Mutating an antibody against a Coprothermobacter protein

The target is a conserved protein from Coprothermobacter, possibly a single domain of it: MDSTKDRVLKNLRRIDGQIRGIESMISEGRSCSEILYQIVAAREALKRVGVEIAKQHICQRTSEGEDMEQEIEKIIKIIASLS

The starting binder is an antibody Fv with a heavy chain (HC) and a light chain (LC), each numbered sequentially: VH: QVQLVQSGAEVKKPGSSVKVSCKASGGKSPVAFIGWVRQAPGQGLEWVGSVGALLGRTNYARKFQGRVTITADKSSNIAYMELTSLRFEDTAVYYCAREAHYPSRADPDLWLAALDVWGQGTTVTVSS VL: QSALTQPPSASGSPGQSVTISCTGTYNDDEDDFYVSWYQQHAGKVPKLMIFEVDRRPSGVPDRFSGSKSGNTASLTVSGLQAEDEADYYCSSYDILDHVIVFGGGTKLTVL

Structure prediction before any mutation:
């Protein structure tokens, strides 16, 4: 529970570092393909964070005895849109 | 080659403010991030903060939070550090430096930073 | 923010090797501990000697090398020369808060 929140926040801060790297590459005039590769890497990192948030939410509410069927369907649609 | 040239020495009274400038020139591209480091007489290096020139994002050492403002004017390639409510212990040489952000060799998604080009320093003396 | 501990001094004779340590706090993740090293001659501006633990910028001689083990990074200066006499600072980049932290510095004396 708490370790998942800490992992998510740590990963978001690492993604912020990737965004600073992209800013640096744009300022330095690096090639389009190098910049786009890092954008893709940041997108994949954000997707992983989204999956971790979804797992935390489902696990927490299920352990509290809630029926999550409708919310799981909504979360699956959201995660699918990240592809 | 990128060069960082800083404004001249300042003598200030306690309670006043100082604003130091740092002009980047000579490189093939604009400097993306400028950091500020100070060194009190006979003491070590102490990081003050940094600014990204494109988006204006800042990070400050906790010690200086609330007293320092770091800005960048990307059109002129000049960064500024302003320190307010000056105290005697703020007497130091203040350096600007290019904060180079680079991907880790071990993990290309991990971005690190180092200070690879340094200005000549600006001496700020706080005395009554 | 992490604290970095360096010995206040180190010494060696010409031609010998000297190693300077830089130890992070216990709370630093070993996988996230990345150190840069700066050289500062008396009255001069600092110069980046090593980044990402063991990488040298262009123009830095290969007798300057770096390593780490756990939360301790090391700078080794081999083949000591008189011009190596300077203050040496380690620094780390906090990848979570995006701040830089310096060690207290080590005065290297060449005997």
């Amino acid at each position: 529970m708490d370790s998942t929140k800490d992992r998510v926040l740590k990963n978001l801060r690492r993604i912020d570092g990737q965004i600073r790297g992209i800013e640096s590459m744009i300022s330095e005039g690096r090639s389009c393909s190098e910049i786009l590769y890092q954008i893709v890497a940041a997108r994949e990192a954000l997707k992983r964070v989204g999956v971790e948030i979804a797992k935390q939410h489902i696990c927490q509410r299920t352990s509290e005895g809630e029926d999550m069927e409708q919310e799981i369907e909504k979360i699956i649609k959201i995660i699918a849109s990240l592809s | 080659q990128v060069q960082l040239v800083q404004s001249g020495a300042e003598v200030k009274k306690p309670g006043s403010s100082v604003k130091v400038s740092c002009k980047a020139s000579g490189g093939k591209s604009p400097v993306a991030f400028i950091g500020w480091v100070r060194q009190a007489p006979g003491q070590g290096l102490e990081w003050v903060g940094s600014v990204g020139a494109l988006l204006g994002r800042t990070n400050y050492a906790r010690k200086f939070q609330g007293r320092v403002t770091i800005t960048a004017d990307k059109s002129s390639n000049i960064a500024y550090m302003e320190l307010t409510s000056l105290r005697f212990e703020d007497t130091a040489v203040y350096y600007c430096a290019r904060e180079a952000h680079y991907p880790s060799r071990a993990d290309p998604d991990l971005w690190l930073a180092a200070l690879d080009v340094w200005g000549q320093g600006t001496t700020v003396t706080v005395s009554s | 923010q992490s604290a970095l501990t360096q010995p206040p001094s180190a010494s060696g004779s010409p031609g010998q090797s000297v190693t300077i340590s830089c130890t992070g706090t216990y709370n630093d993740d070993e996988d996230d501990f990345y150190v840069s090293w700066y050289q500062q001659h008396a009255g001069k501006v600092p110069k980046l000697m090593i980044f990402e633990v063991d990488r040298r910028p262009s123009g830095v001689p290969d007798r300057f090398s770096g390593s780490k083990s756990g939360n301790t990074a090391s700078l080794t200066v081999s083949g000591l020369q008189a011009e190596d006499e300077a203050d040496y600072y380690c620094s780390s980049y906090d990848i979570l808060d995006h701040v830089i932290v310096f060690g207290g510095g080590t005065k290297l004396t060449v005997l």

The site is mostly helical, running along the target from Asp6 to Glu28 and taking in Gln38, Ala41, Arg48 and the loop residue Gly29. Every structure and binding outcome here is computed, not measured. Each variant is built on the current lead and compared with it, beginning with the starting antibody.

Does HC N59F improve, impair or maintain binding? It likely impairs it. In CDR-H2, Asn59 hydrogen bonds to target Arg20, whereas phenylalanine can only lie against it. LC His98 also trades its contacts with target Asp16 for a hydrogen bond to Arg20. Position 59 seems to suit a polar partner for the arginine, and Asn59 stays.

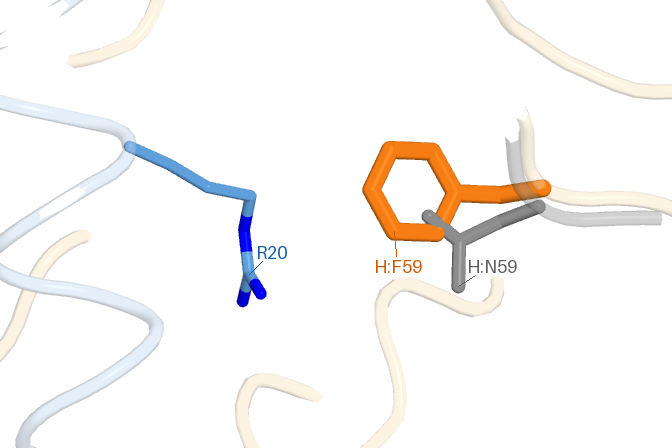
HC N59F beside target Arg20, with the old side chain gray, the new one orange and target residues blue. Here and below, any dashes link polar atoms that lie close in one sampled model; the discussion ignores those that don't recur across predictions.

True or false: HC N59D makes the antibody a weaker binder? False; predicted binding barely shifts. The hydrogen bond to target Arg20 becomes a salt bridge, and HC Asp109 gains another with target Arg48. Either small polar side chain apparently satisfies Arg20, so the current lead is unchanged.

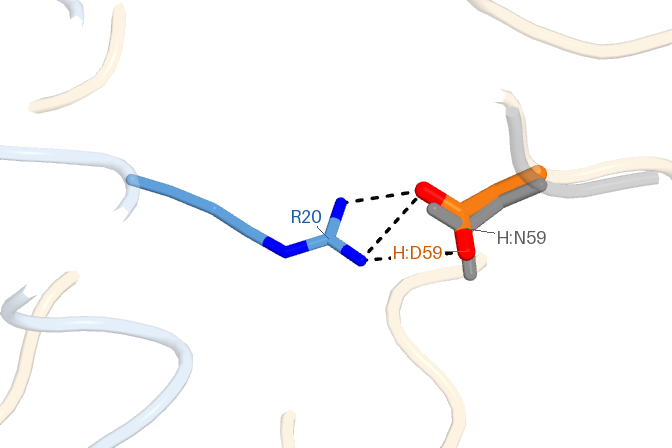
HC N59D beside target Arg20.

Does HC D109Y + W111D damage the interface? Yes, predicted binding suffers severely, and the variant cannot be placed reliably on the target. In CDR-H3, Asp109 only grazes target Gln18 and Ala41, but Trp111 covers Gly17, Gln18, Gly21, Met25 and Gln38, hydrogen bonding to the last. Losing that broad ring is a plausible cause, though the mutations are not separated. Both are dropped.

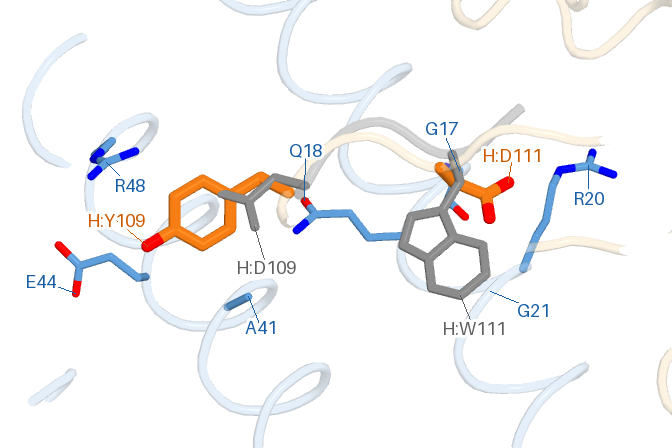
HC D109Y + W111D with target Gly17, Gln18, Gly21, Ala41 and Arg48.

Is HC F33L + H101E a favourable change? No, it is predicted to be unfavourable. Phe33 in CDR-H1 rests against target Arg20, Glu23 and Ser24, and His101 in CDR-H3 also leans on Arg20. Removing both rings may leave that arginine poorly supported, but there is no trustworthy model of the new complex to show it. Neither mutation is kept.

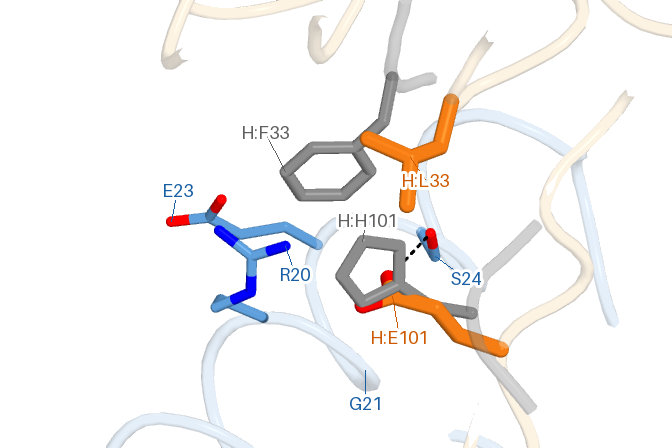
HC F33L + H101E with target Arg20, Gly21, Glu23 and Ser24.

How does HC P30A affect the favourability of binding? It is essentially unaffected in the prediction. Proline and alanine at this CDR-H1 position both just brush target Ser27, and proline's rigidity seems dispensable. The current lead keeps Pro30.

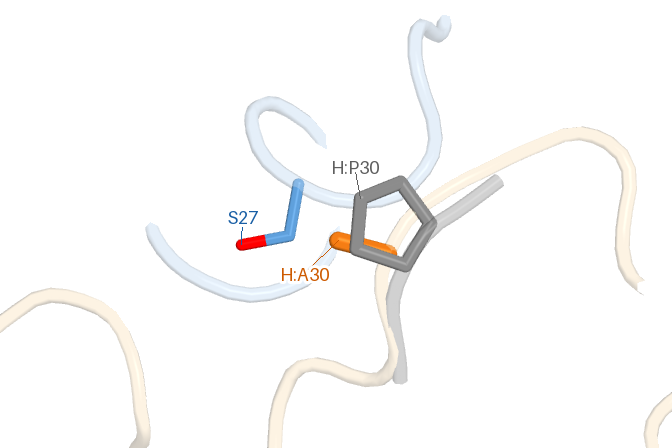
HC P30A beside target Ser27.

Does HC S29F + P103Q reduce affinity for the target? No, it raises the predicted affinity. In CDR-H1, Ser29 sits against target Glu28, while the larger Phe29 reaches Gly29 in the loop. In CDR-H3, Pro103 has no lasting contact, and glutamine skims target Gln38. HC Arg57 and Asp109 gain salt bridges to target Glu23 and Arg48, respectively, while HC Leu55 loses its backbone hydrogen bond to Glu23. Extra coverage at the helix end may help, but neither mutation can claim the credit alone. This variant becomes the current lead.

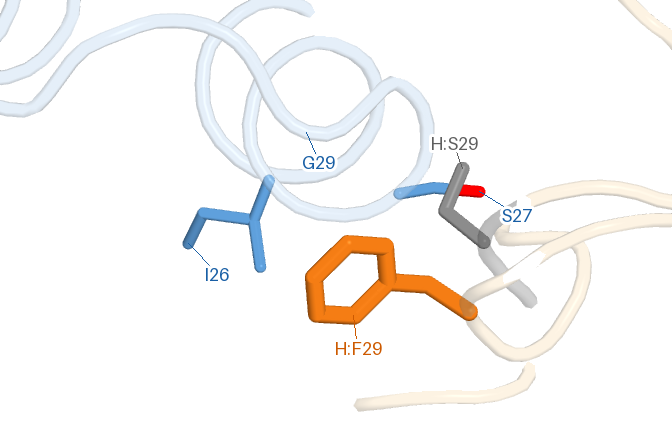
HC S29F with target Ile26, Ser27 and Gly29, the old binder overlaid on the new pose.

Would you expect HC R57T to improve, impair or maintain binding? It likely maintains it. Arg57 in CDR-H2 forms salt bridges with target Asp16 and Glu23, but also sits near the positive Arg20. Threonine gives up both attraction and repulsion, hardly reaching Arg20, so the effects may cancel. Arg57 stays.

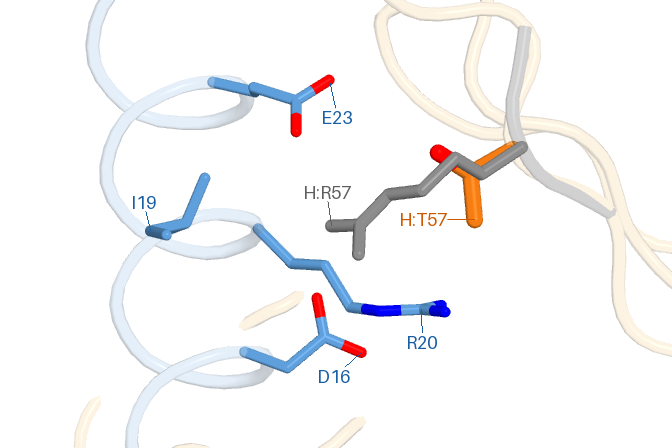
HC R57T with target Asp16, Ile19, Arg20 and Glu23.

True or false: LC H98Q weakens binding? False, the antibody is predicted to bind more strongly. In CDR-L3, His98 hydrogen bonds to target Asp16 and rests against it and Arg20. Glutamine keeps the Asp16 bond and also bonds to Arg20 and the backbone of Arg13, although HC Asn59 loses its bond to Arg20. A flexible amide that both donates and accepts hydrogen bonds seems well suited to this patch of mixed charge. Gln98 joins the current lead.

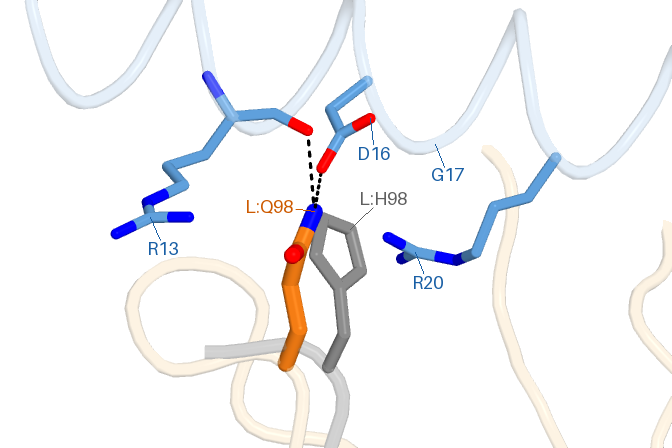
LC H98Q with target Arg13, Asp16, Gly17 and Arg20.

Does HC L55I + LC I95N harm the interface? Yes, binding likely suffers badly. Yet position 55 in CDR-H2 still lies against target Glu23, and position 95 in CDR-L3 grazes Arg13 and Arg14 before and after. The contacts do not explain the loss or tell us which mutation causes it. Both are discarded.

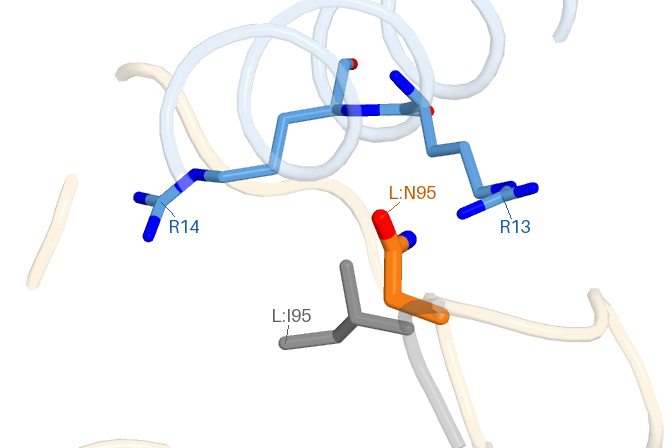
LC I95N with target Arg13 and Arg14.

And is HC W111T favourable for binding? No, it is strongly unfavourable in the prediction. Threonine hydrogen bonds to the backbone of target Gly17 and Gln18, and HC Gln103 gains a bond to Gln38, but the tryptophan's packing against Gln18, Gly21, Met25 and Gln38 disappears. Glycines leave a helix surface open for a large flat ring, and new hydrogen bonds apparently cannot replace that fit. Trp111 stays.

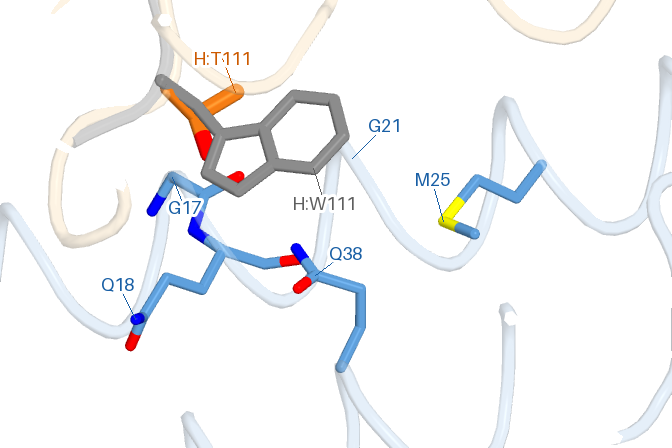
HC W111T with target Gly17, Gln18, Gly21, Met25 and Gln38.

What does HC A32N do to the favourability of binding? The prediction hardly moves. Ala32 in CDR-H1 is in only faint contact with target Ser24 and Ser27, while asparagine hydrogen bonds to the first and rests on the second. HC Phe33 also meets Ser24, and HC Asn59 regains its bond to Arg20. Perhaps the new polar contacts merely replace bonds to water. The mutation is not carried forward.

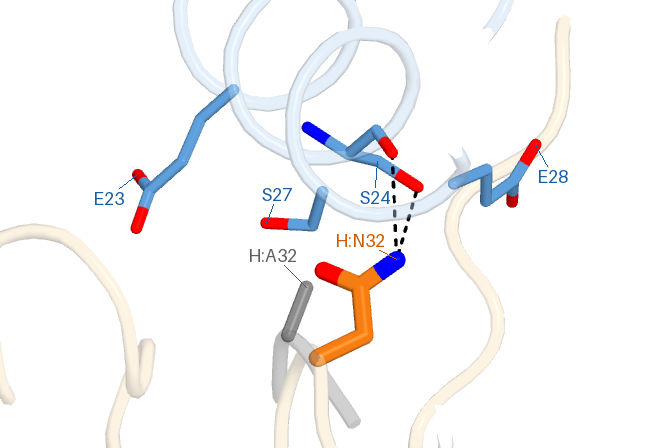
HC A32N with target Glu23, Ser24, Ser27 and Glu28.

Does HC F33L + LC D32N lower affinity? Yes, predicted affinity falls. Phe33 lies against target Arg20 and Glu23, whereas leucine meets Ser24 instead. In CDR-L1, Asp32's salt bridge to target Lys10 gives way to an asparagine hydrogen bond with Arg14. Nearby heavy-chain contacts rearrange too, with Phe29 leaving target Glu28 and Gly29. Both variants containing F33L fare worse, which hints that the ring matters, but each carries another mutation. The current lead stands.

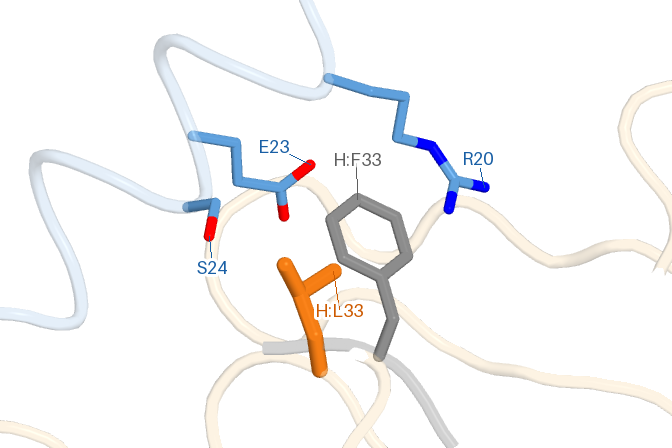
HC F33L with target Arg20, Glu23 and Ser24.

Will LC Q98E improve, impair or maintain binding? It likely maintains it. Glutamate replaces glutamine's hydrogen bonds with salt bridges to target Arg13 and Arg20, but brings a negative charge close to Asp16. That repulsion plausibly offsets the gain, and Gln98 remains.

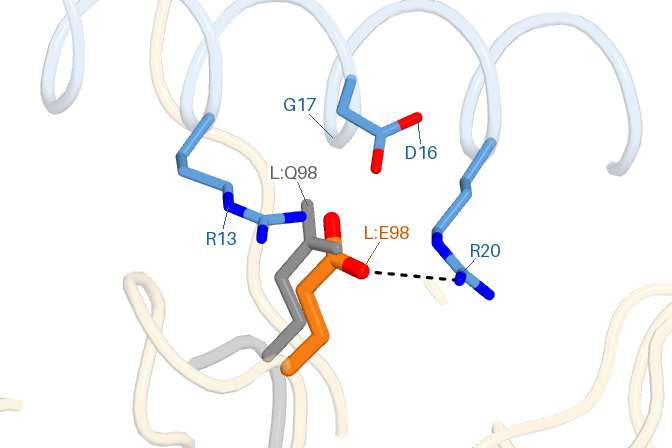
LC Q98E with target Arg13, Asp16, Gly17 and Arg20.

True or false: HC L54M + L110D makes a weaker binder? True, it is predicted to be much weaker. Methionine in CDR-H2 lies against target Glu23 as leucine does. In CDR-H3, Leu110's packing against target Arg14 becomes an aspartate salt bridge, while HC Asp107 loses its own bridge to Arg14 and LC Leu96 loses a backbone hydrogen bond to Arg13. The new acid may simply displace an existing partner at the cost of nonpolar contact, though methionine could share the blame. Neither mutation is kept.

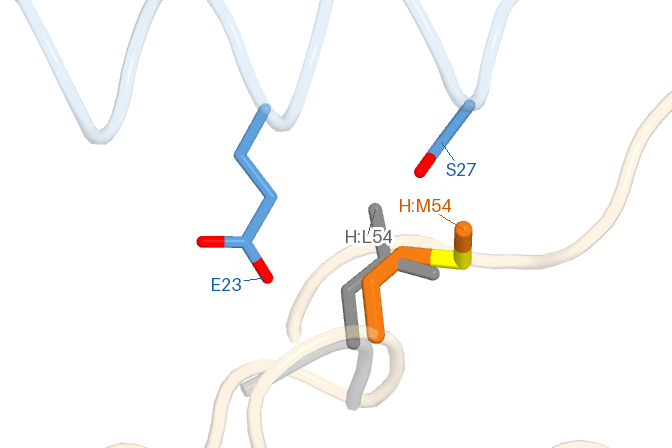
HC L54M with target Glu23 and Ser27.

Can you tell whether HC H101W damages the interface? It likely benefits binding. His101 rests only on target Arg20, while tryptophan extends over Gly17 as well. Around it, HC Asn59 recovers its hydrogen bond to Arg20, and LC Ile95 and Gln98 gain contacts with target Arg13. The larger ring probably fills the space above the glycine while still supporting the arginine. This variant becomes the current lead.

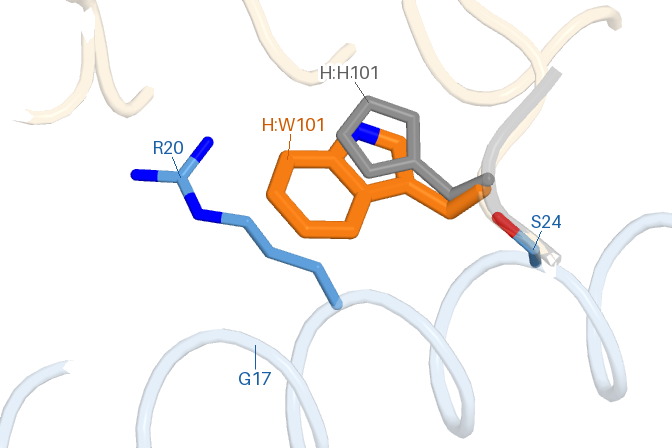
HC H101W with target Gly17, Arg20 and Ser24.

Is HC W101F, then, a favourable change? No, the prediction is unfavourable. Phenylalanine retains the contact with target Arg20 but, like histidine, falls short of Gly17. Being aromatic is apparently not enough without tryptophan's reach. Trp101 stays.

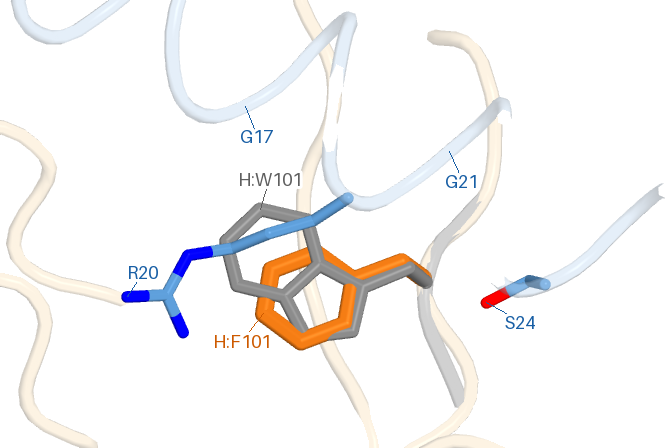
HC W101F with target Gly17, Arg20, Gly21 and Ser24.

How is the favourability of binding affected by LC I95V? It is predicted to stay about the same. Isoleucine leans on target Arg13, and valine on both Arg13 and Arg14. Either branched nonpolar side chain seems adequate beside these arginine stems, and Ile95 is retained.

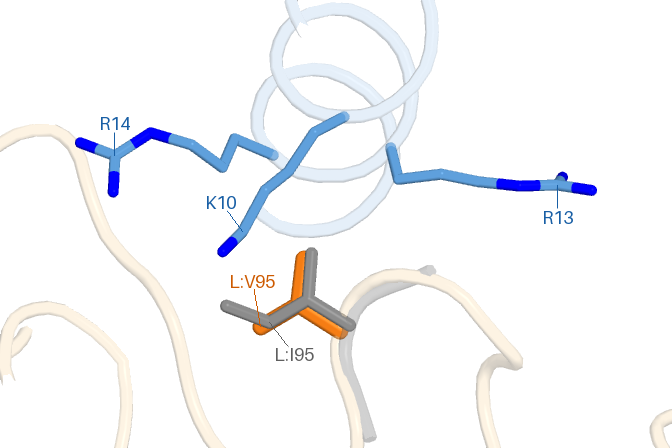
LC I95V with target Lys10, Arg13 and Arg14.

The best design overall carries HC S29F + H101W + P103Q and LC H98Q. It is predicted to bind far better than the starting antibody, with moderate confidence in the modelled interface.

Its sequence is: VH: QVQLVQSGAEVKKPGSSVKVSCKASGGKFPVAFIGWVRQAPGQGLEWVGSVGALLGRTNYARKFQGRVTITADKSSNIAYMELTSLRFEDTAVYYCAREAWYQSRADPDLWLAALDVWGQGTTVTVSS VL: QSALTQPPSASGSPGQSVTISCTGTYNDDEDDFYVSWYQQHAGKVPKLMIFEVDRRPSGVPDRFSGSKSGNTASLTVSGLQAEDEADYYCSSYDILDQVIVFGGGTKLTVL

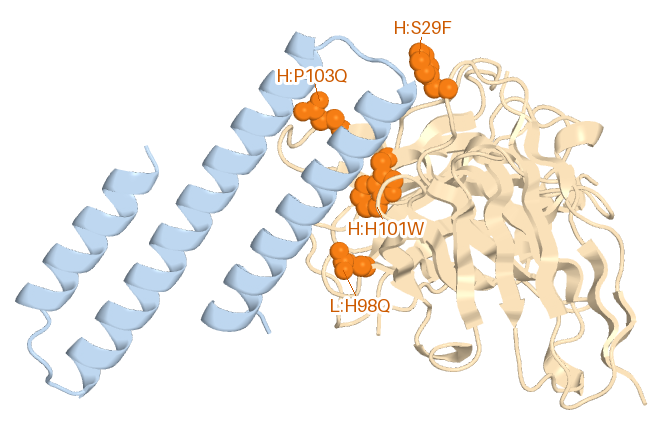
The final complex, with the target pale blue, the binder pale orange and side chains that differ from the start shown as orange spheres.

So what does this target want from a binder? Above all, the predictions favour large rings over the helix glycines: HC Trp111 across target Gly17, Gly21 and their neighbours, and HC Trp101 spanning Gly17 and Arg20. For the mixed charges of target Arg13, Asp16 and Arg20, they favour glutamine at LC 98, with glutamate about as good, and asparagine or aspartate at HC 59. LC 95 accepts isoleucine or valine.

Other preferences rest on paired mutations and are less certain: HC Phe29 at the helix end together with Gln103, HC Phe33 against target Arg20 and Glu23, leucines at HC 54, 55 and 110, and LC Asp32 facing target Lys10. HC 30, 32 and 57 tolerate the substitutions tried.

The predictions argue against shrinking either tryptophan, putting phenylalanine at HC 59, or trading broad packing for polar contacts. On this charged surface, an added salt bridge is by itself no reason to expect stronger binding.